Q: The target is a putative Zn-binding protein involved in type VI secretion, from Hydromonas duriensis.

Target sequence: MSYPVARLGDTSDHGGKIITASPTFNVGDVPVARIGDILDCTEHGQNPIVSSLVPQSQTMGQALAHVGSKTACGATITTGCETFKIG

Starting minibinder: MSEREALVLIKEIERIVEPYSDGKKAAEAVKDLVASREVKRALRPLLNSMTDKARIVVIHLISQD

In silico complex, binder last:
Amino acid sequence: MSYPVARLGDTSDHGGKIITASPTFNVGDVPVARIGDILDCTEHGQNPIVSSLVPQSQTMGQALAHVGSKTACGATITTGCETFKIG
Amino acid sequence: MSEREALVLIKEIERIVEPYSDGKKAAEAVKDLVASREVKRALRPLLNSMTDKARIVVIHLISQD
Repeated sequence: MSYPVARLGDTSDHGGKIITASPTFNVGDVPVARIGDILDCTEHGQNPIVSSLVPQSQTMGQALAHVGSKTACGATITTGCETFKIG
Repeated sequence: MSEREALVLIKEIERIVEPYSDGKKAAEAVKDLVASREVKRALRPLLNSMTDKARIVVIHLISQD
């Protein structure tokens, strides 16, 4: 399985949007989201992305977030860049 | 391909992607270097040997199978 990379402005199944992202790396001209970046959850307020389903990303320093990443409040990221996937 | 050949290829990929700040543009620049199944298989165990940018780009390219 491969998963679209999440970026600034992507959404979750709790609603809300990712509001922080990498200052140095884009995908499709939009900054990429990483473990530790913030979902501003409609239901639960600001909380960090905490998980990745991509094993290789979990062995990197600051792994990328993607469709399927979880946040601390239990939300799942549901949108991402369909033309740049990791798996 | 051999591990030595794969490490040489990694250095070339790192050099090519270095000036890019966008993963899609970087991937396009090196896509032909990571096109074959043989290369993808050789690079997968070496992902942790790469710079962060190269690793992300290569992860994307090898996941295109």

A: All structures and outcomes discussed here are computed, not measured in an experiment.

Q: The first design makes the binder replacements R44Y and S63W. Arg44 grazes target Gly87, and Ser63 hydrogen-bonds to the backbone of target Lys85. What happens?

A: It is predicted to bind much worse, so the start remains the working design. Trp63 rests on target Gly87 without the hydrogen bond, Tyr44 finds no lasting partner, and binder Leu47 loses target Gln56. Trading a small hydroxyl for a bulky ring may contribute.

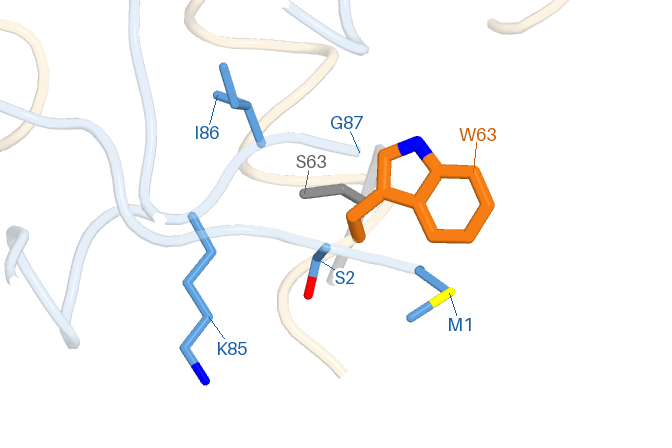
S63W near target Lys85, Ile86 and Gly87, with the old side chain gray, the new one orange and target residues blue. Dashes in these pictures mark polar contacts in a single prediction; some don't hold up in repeat predictions, and the text doesn't count them.

Q: What about E12R, S21N and K24E? Glu12 has no stable contact, Ser21 pairs backbones with target Asn26, and Lys24 lies against target Val27, Gly28 and Phe84 while hydrogen-bonding to Thr83.

A: The modelled interface improves, and this becomes the working design. Arg12 and Asn21 behave like their predecessors, and Glu24 keeps all the lysine's partners except Val27. These contacts do not explain the gain.

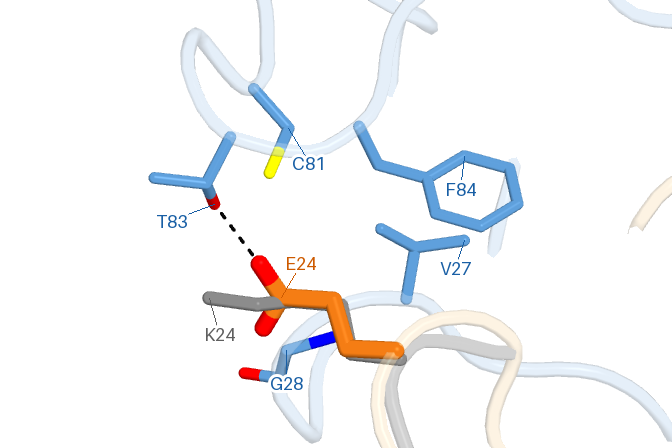
K24E beside target Val27, Gly28, Thr83 and Phe84.

Q: E24D shortens that glutamate, and L47K replaces a leucine that now just brushes target Gln56. How do they fare?

A: They are predicted to weaken binding greatly and are dropped. Asp24 bonds to the backbone of target Gly28 but leaves Thr83 and Phe84, while Lys47 still brushes Gln56. Binder Asp52 also loses target Thr59 and Met60, suggesting a wider disturbance.

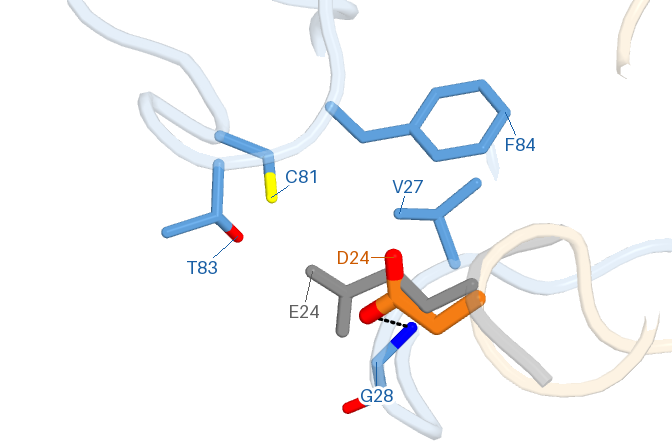
E24D beside target Gly28, Thr83 and Phe84.

Q: And E24A with D52S? Glu24 touches target Gly28, Thr83 and Phe84. Asp52 sits against target Gln58 and Thr59 and bonds to the Met60 backbone.

A: This design is predicted to bind better, and both replacements are kept. Ala24 only skims target Gly28 and Phe84, and Ser52 skims Gln58, but binder Ile56 gains contact with Gln58. Smaller neighbors may let that isoleucine settle closer.

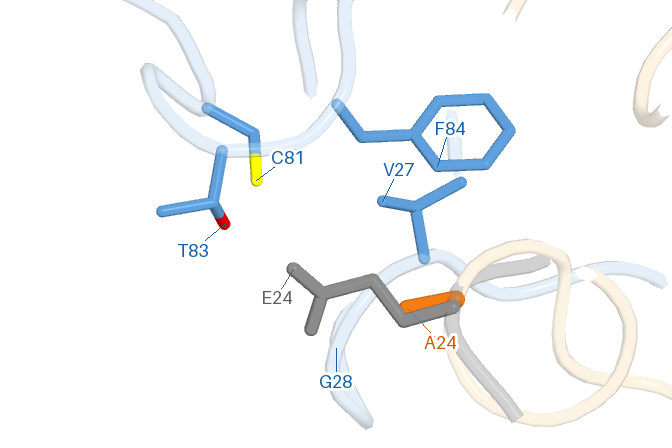
E24A beside target Gly28, Thr83 and Phe84.

Q: Next come D22F, I56V and I59K. Asp22 meets target Asn26 and Val27 and bonds to the Gly28 and Asp29 backbone, despite the nearby like charge. Ile56 contacts target Phe25, Ser57, Gln58, Leu64 and Phe84, and Ile59 contacts target Val54, Gln56, Ser57 and Ile86.

A: The set is predicted to be strongly deleterious and is discarded. The binder cannot be placed reliably, so its new contacts are unknown. Lost hydrogen bonds, a smaller hydrophobic anchor and a charge among nonpolar groups are all plausible causes.

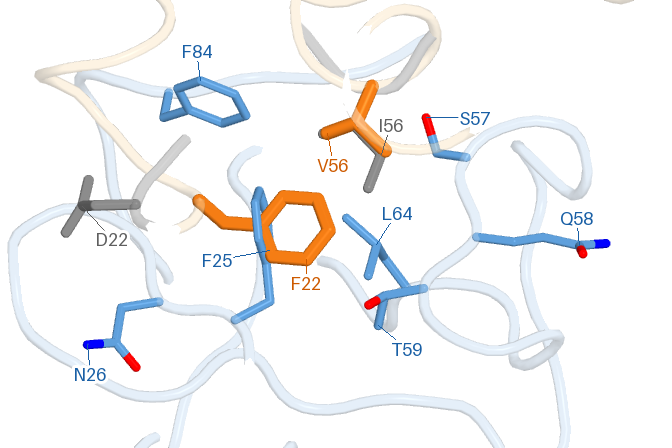
I56V and D22F, laid onto the earlier design's pose, near target Phe25, Asn26, Leu64 and Phe84.

Q: What if that same Asp22 changes through D22L, alongside L47Y and S52D? Leu47 and Ser52 lightly touch target Gln56 and Gln58, respectively.

A: Binding is predicted to be far weaker, so the working design stands. Again no trustworthy arrangement emerges. Both this design and the previous one make position 22 hydrophobic, hinting that its polar bonds matter, though neither isolates it.

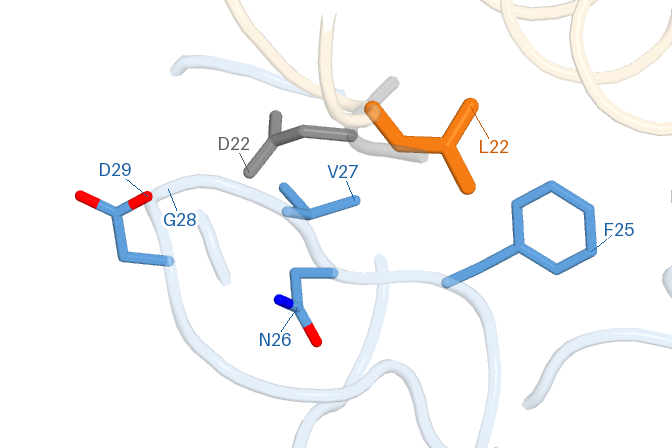
D22L near target Asn26, Val27, Gly28 and Asp29.

Q: How about S52N and I59L? Ser52 skims target Gln58, while Ile59 nestles among target Val54, Gln56, Ser57 and Ile86.

A: The modelled interface deteriorates sharply, and neither is kept. Asn52 leans on target Gln58, but binder Ile56 loses it, and Leu59 only grazes target Val54, Ser57, Ile86 and Gly87. Isoleucine's branching probably fits this surface better.

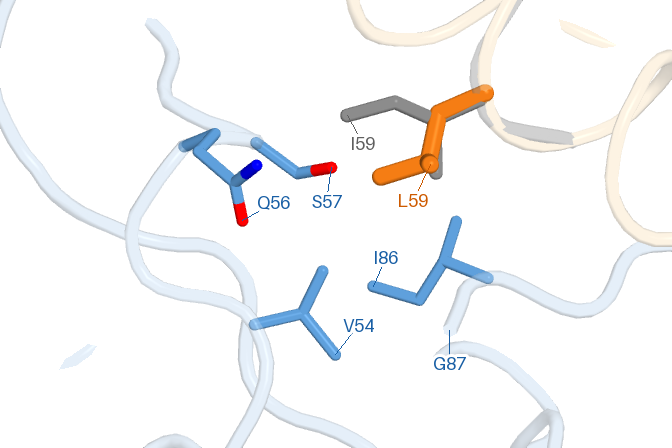
I59L among target Val54, Gln56, Ser57 and Ile86.

Q: Another design combines A29K with S52E. Binder Ala29 has no regular partner, and Ser52 has only its light touch on target Gln58.

A: The pair is predicted to strengthen binding and enters the working design. Glu52 lies along target Gln58 and Thr59 and hydrogen-bonds to the backbone of Met60 and Gly61. Lys29 makes no lasting contact, so the likelier contributor is glutamate, long enough to bring its carboxylate to that loop.

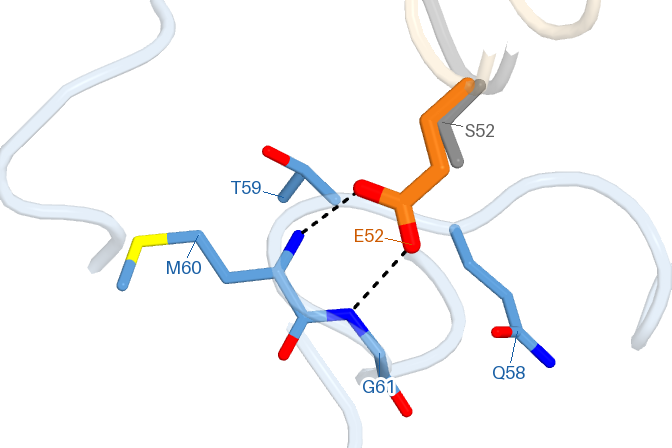
S52E beside target Gln58, Thr59, Met60 and Gly61.

Q: What do N21S and A24E do? Asn21 pairs backbones with target Asn26, and Ala24 skims target Gly28 and Phe84.

A: They are predicted to be neutral and are not adopted. Ser21 keeps the backbone bond, while Glu24 meets target Val27 and Phe84 and bonds to Thr83. The cost of taking water away from a charge may offset those contacts.

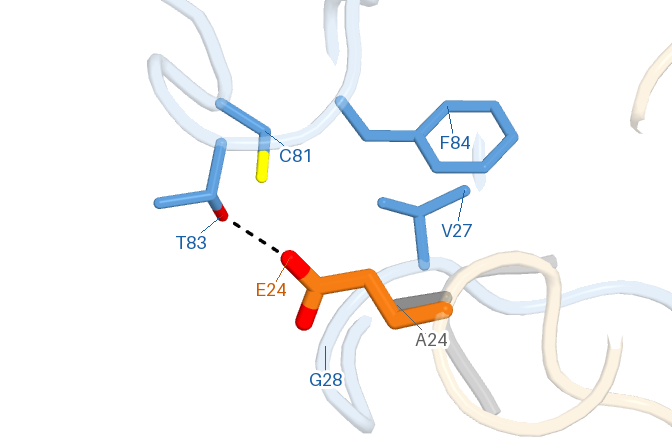
A24E beside target Val27, Thr83 and Phe84.

Q: And A24L, L47I and V57L? The old residues all make marginal contact: Ala24 with target Gly28 and Phe84, Leu47 with target Gln56, and Val57 with target Phe84.

A: Predicted binding is about the same, so nothing is carried forward. Leu24 fits against target Val27, Gly28, Thr83 and Phe84, and Ile47 and Leu57 sit more firmly on the existing partners. Binder Arg55 loses target Gln56, however, which may cancel any gain.

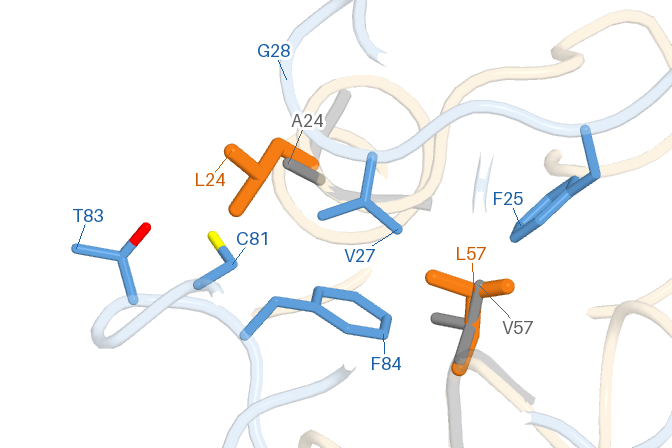
A24L and V57L near target Val27, Gly28, Thr83 and Phe84.

Q: A24R replaces the same alanine, and E52I replaces the glutamate that holds the target loop from Gln58 to Gly61. What follows?

A: They are expected to hurt considerably and are set aside. Arg24 bonds to target Thr83, but Ile52 retains only target Thr59. Its hydrocarbon side chain cannot hydrogen-bond to the loop, a likely source of the loss.

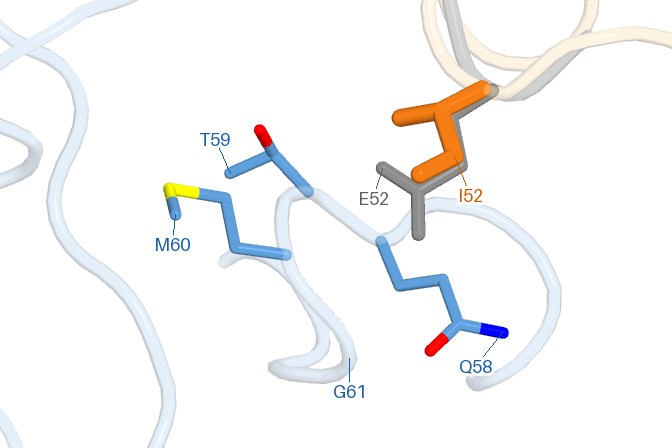
E52I beside target Gln58, Thr59, Met60 and Gly61.

Q: What about N21D and S63A? Asn21 has its backbone bond to target Asn26, and Ser63 now bonds to the backbone of target Gly87.

A: The modelled interface holds about level, and the working design stays. Asp21 preserves the backbone pairing, while Ala63 just brushes target Ser2, Lys85 and Gly87. The serine's bond seems dispensable, so the earlier S63W result may reflect bulk or the accompanying R44Y.

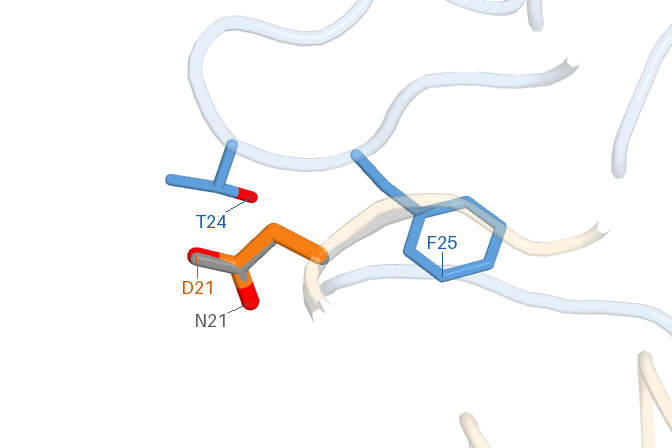
N21D near target Thr24 and Phe25.

Q: Next are R37K, S49K and E52D. Arg37 and Ser49 lack stable contacts, whereas Glu52 spans target Gln58 to Gly61.

A: This design is predicted to bind much worse and is dropped. Neither lysine engages the target. Asp52 keeps target Thr59 and the Met60 bond but misses Gln58 and Gly61, suggesting that the same charge on a shorter side chain is not enough.

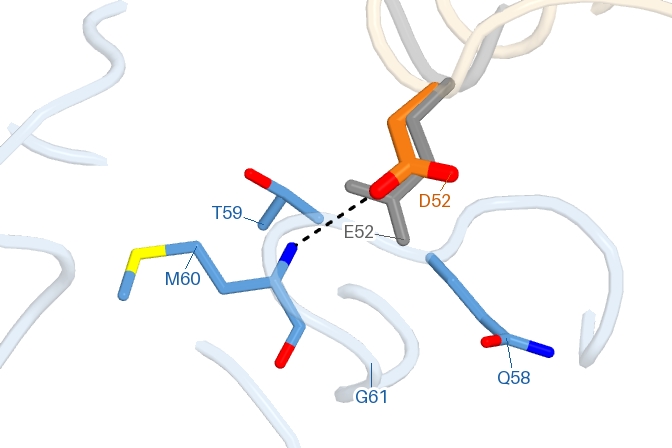
E52D beside target Gln58, Thr59, Met60 and Gly61.

Q: How do K25G, E52Q and I56V fare? Lys25 forms a salt bridge with target Asp29, Glu52 holds the same loop, and Ile56 touches target Phe25, Ser57, Gln58, Leu64 and Phe84.

A: They are predicted to weaken binding and are not retained. Gly25 loses the salt bridge and Val56 loses target Gln58, although Gln52 keeps the backbone bonds and adds a hydrogen bond to Gln58. Lost charges, reduced packing or glycine's flexibility in a helix could each be responsible.

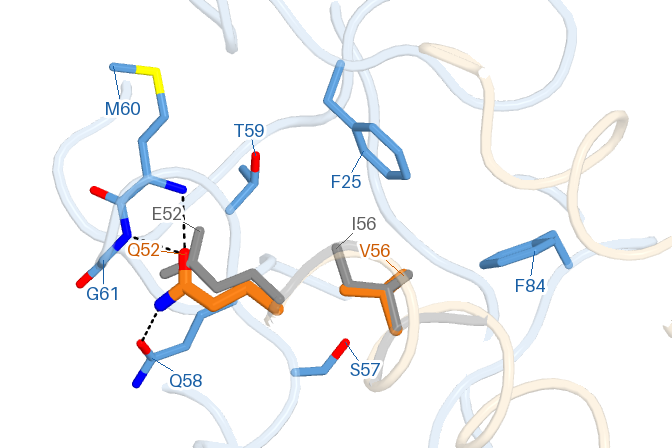
I56V and E52Q near target Phe25, Gln58, Met60, Gly61 and Phe84.

Q: And N21S with E28D? Asn21 pairs with target Asn26, and binder Glu28 has no persistent contact.

A: The predicted effect is neutral, leaving the working design as it is. Ser21 maintains the pairing and Asp28 stays unengaged, which probably explains why little changes.

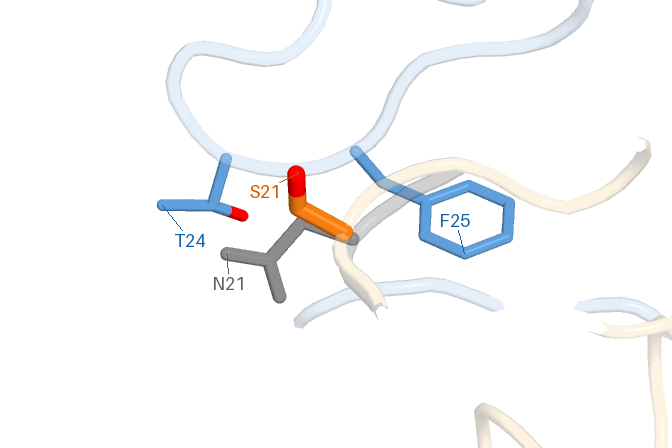
N21S near target Thr24 and Phe25.

Q: What about D22N, E52D and I59L? Asp22 contacts target Asn26 through Asp29, Glu52 target Gln58 through Gly61, and Ile59 target Val54, Gln56, Ser57 and Ile86.

A: The modelled interface deteriorates greatly, so all are discarded. Asn22 bonds to target Asn26, Asp29 and the Gly28 backbone, but binder Lys25 loses its salt bridge. Asp52 again misses target Gln58 and Gly61, and Leu59 loses target Gln56. These losses apparently outweigh any relief of charge repulsion.

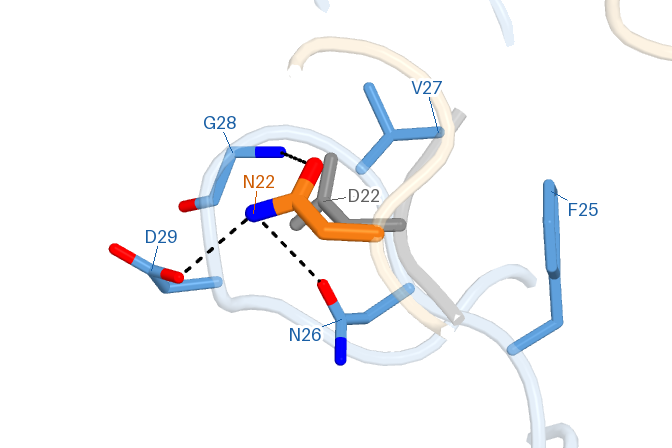
D22N near target Asn26, Gly28 and Asp29.

Q: Suppose R4K accompanies N21S. Arg4 has no regular target partner, and Asn21 has its bond to target Asn26.

A: Predicted binding is essentially unchanged, and neither is adopted. Lys4 makes no stable contact, and Ser21 keeps the bond, presumably because it needs only backbone atoms.

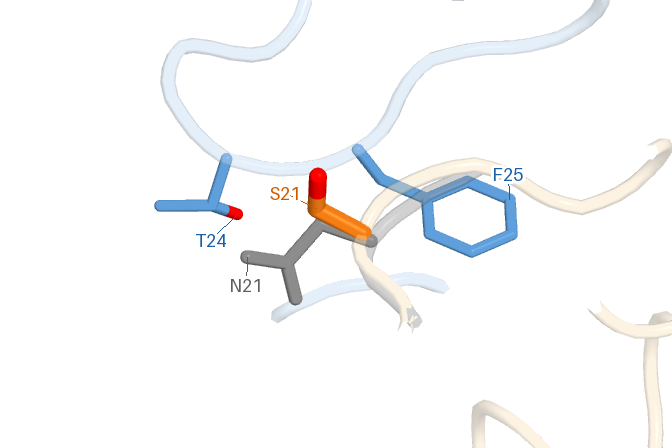
N21S beside target Thr24 and Phe25.

Q: What of N21Y, E52Q and H60F? Asn21 pairs with target Asn26, Glu52 bonds to target Met60 and Gly61, and His60 rests on target Phe84 while bonding to the Lys85 backbone.

A: Together they are predicted to be highly deleterious and are left out. Tyr21 keeps its pairing, and Gln52 bonds to target Gln58 and Met60 but not Gly61. Phe60 retains target Phe84 without the Lys85 bond. The missing bonds may be the cause, even though binder Leu47 gains packing against target Gln56.

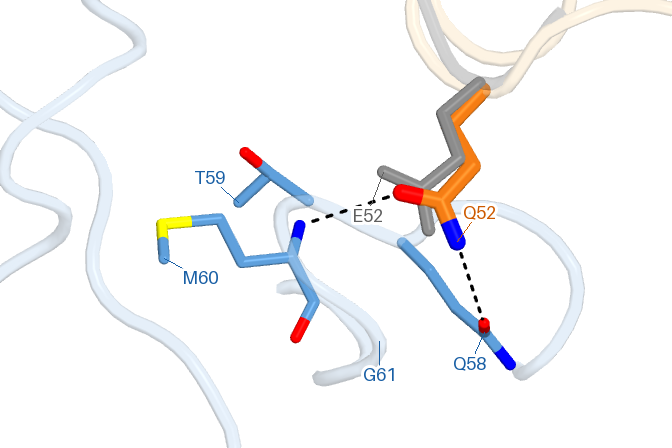
E52Q beside target Gln58, Thr59, Met60 and Gly61.

Q: Which design comes out best overall?

A: It is the working design reached with A29K and S52E, which differs from the start by E12R, S21N, K24A, A29K and D52E. It is predicted to bind far better than the start, with a confidently modelled interface.

Its sequence: MSEREALVLIKRIERIVEPYNDGAKAAEKVKDLVASREVKRALRPLLNSMTEKARIVVIHLISQD

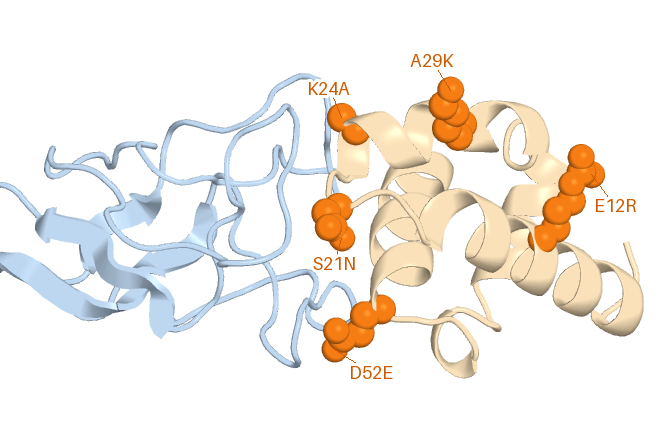
The whole final complex, with the target pale blue, the binder pale orange and side chains that differ from the start as orange spheres.

Q: What does this target want from a binder?

A: The predictions favor hydrophobic packing flanked by hydrogen bonds to the backbone of the target's loops. Binder Ile56 covers target Phe25, Leu64 and Phe84, and binder Ile59 fits against target Val54 and Ile86. Beside them, binder Lys53 and Arg55 rest on target Phe25 and Gln56, respectively.

For polar contacts, they favor a long, acidic Glu52 reaching target Met60 and Gly61, and a ring that can hydrogen-bond, His60, at target Phe84 and Lys85. Binder Asp22 and Lys25 hold the target loop around Asp29, while the backbone at binder positions 21 and 23 pairs with target Asn26.

Binder position 21 accepts serine, asparagine or aspartate, 24 accepts alanine, glutamate or leucine, and 63 accepts serine or alanine. The predictions disfavor replacing Asp22, Lys25, His60 or either anchoring isoleucine, shortening or neutralizing Glu52, and adding bulk at 63. Because the replacements come in groups, each of these preferences remains an inference.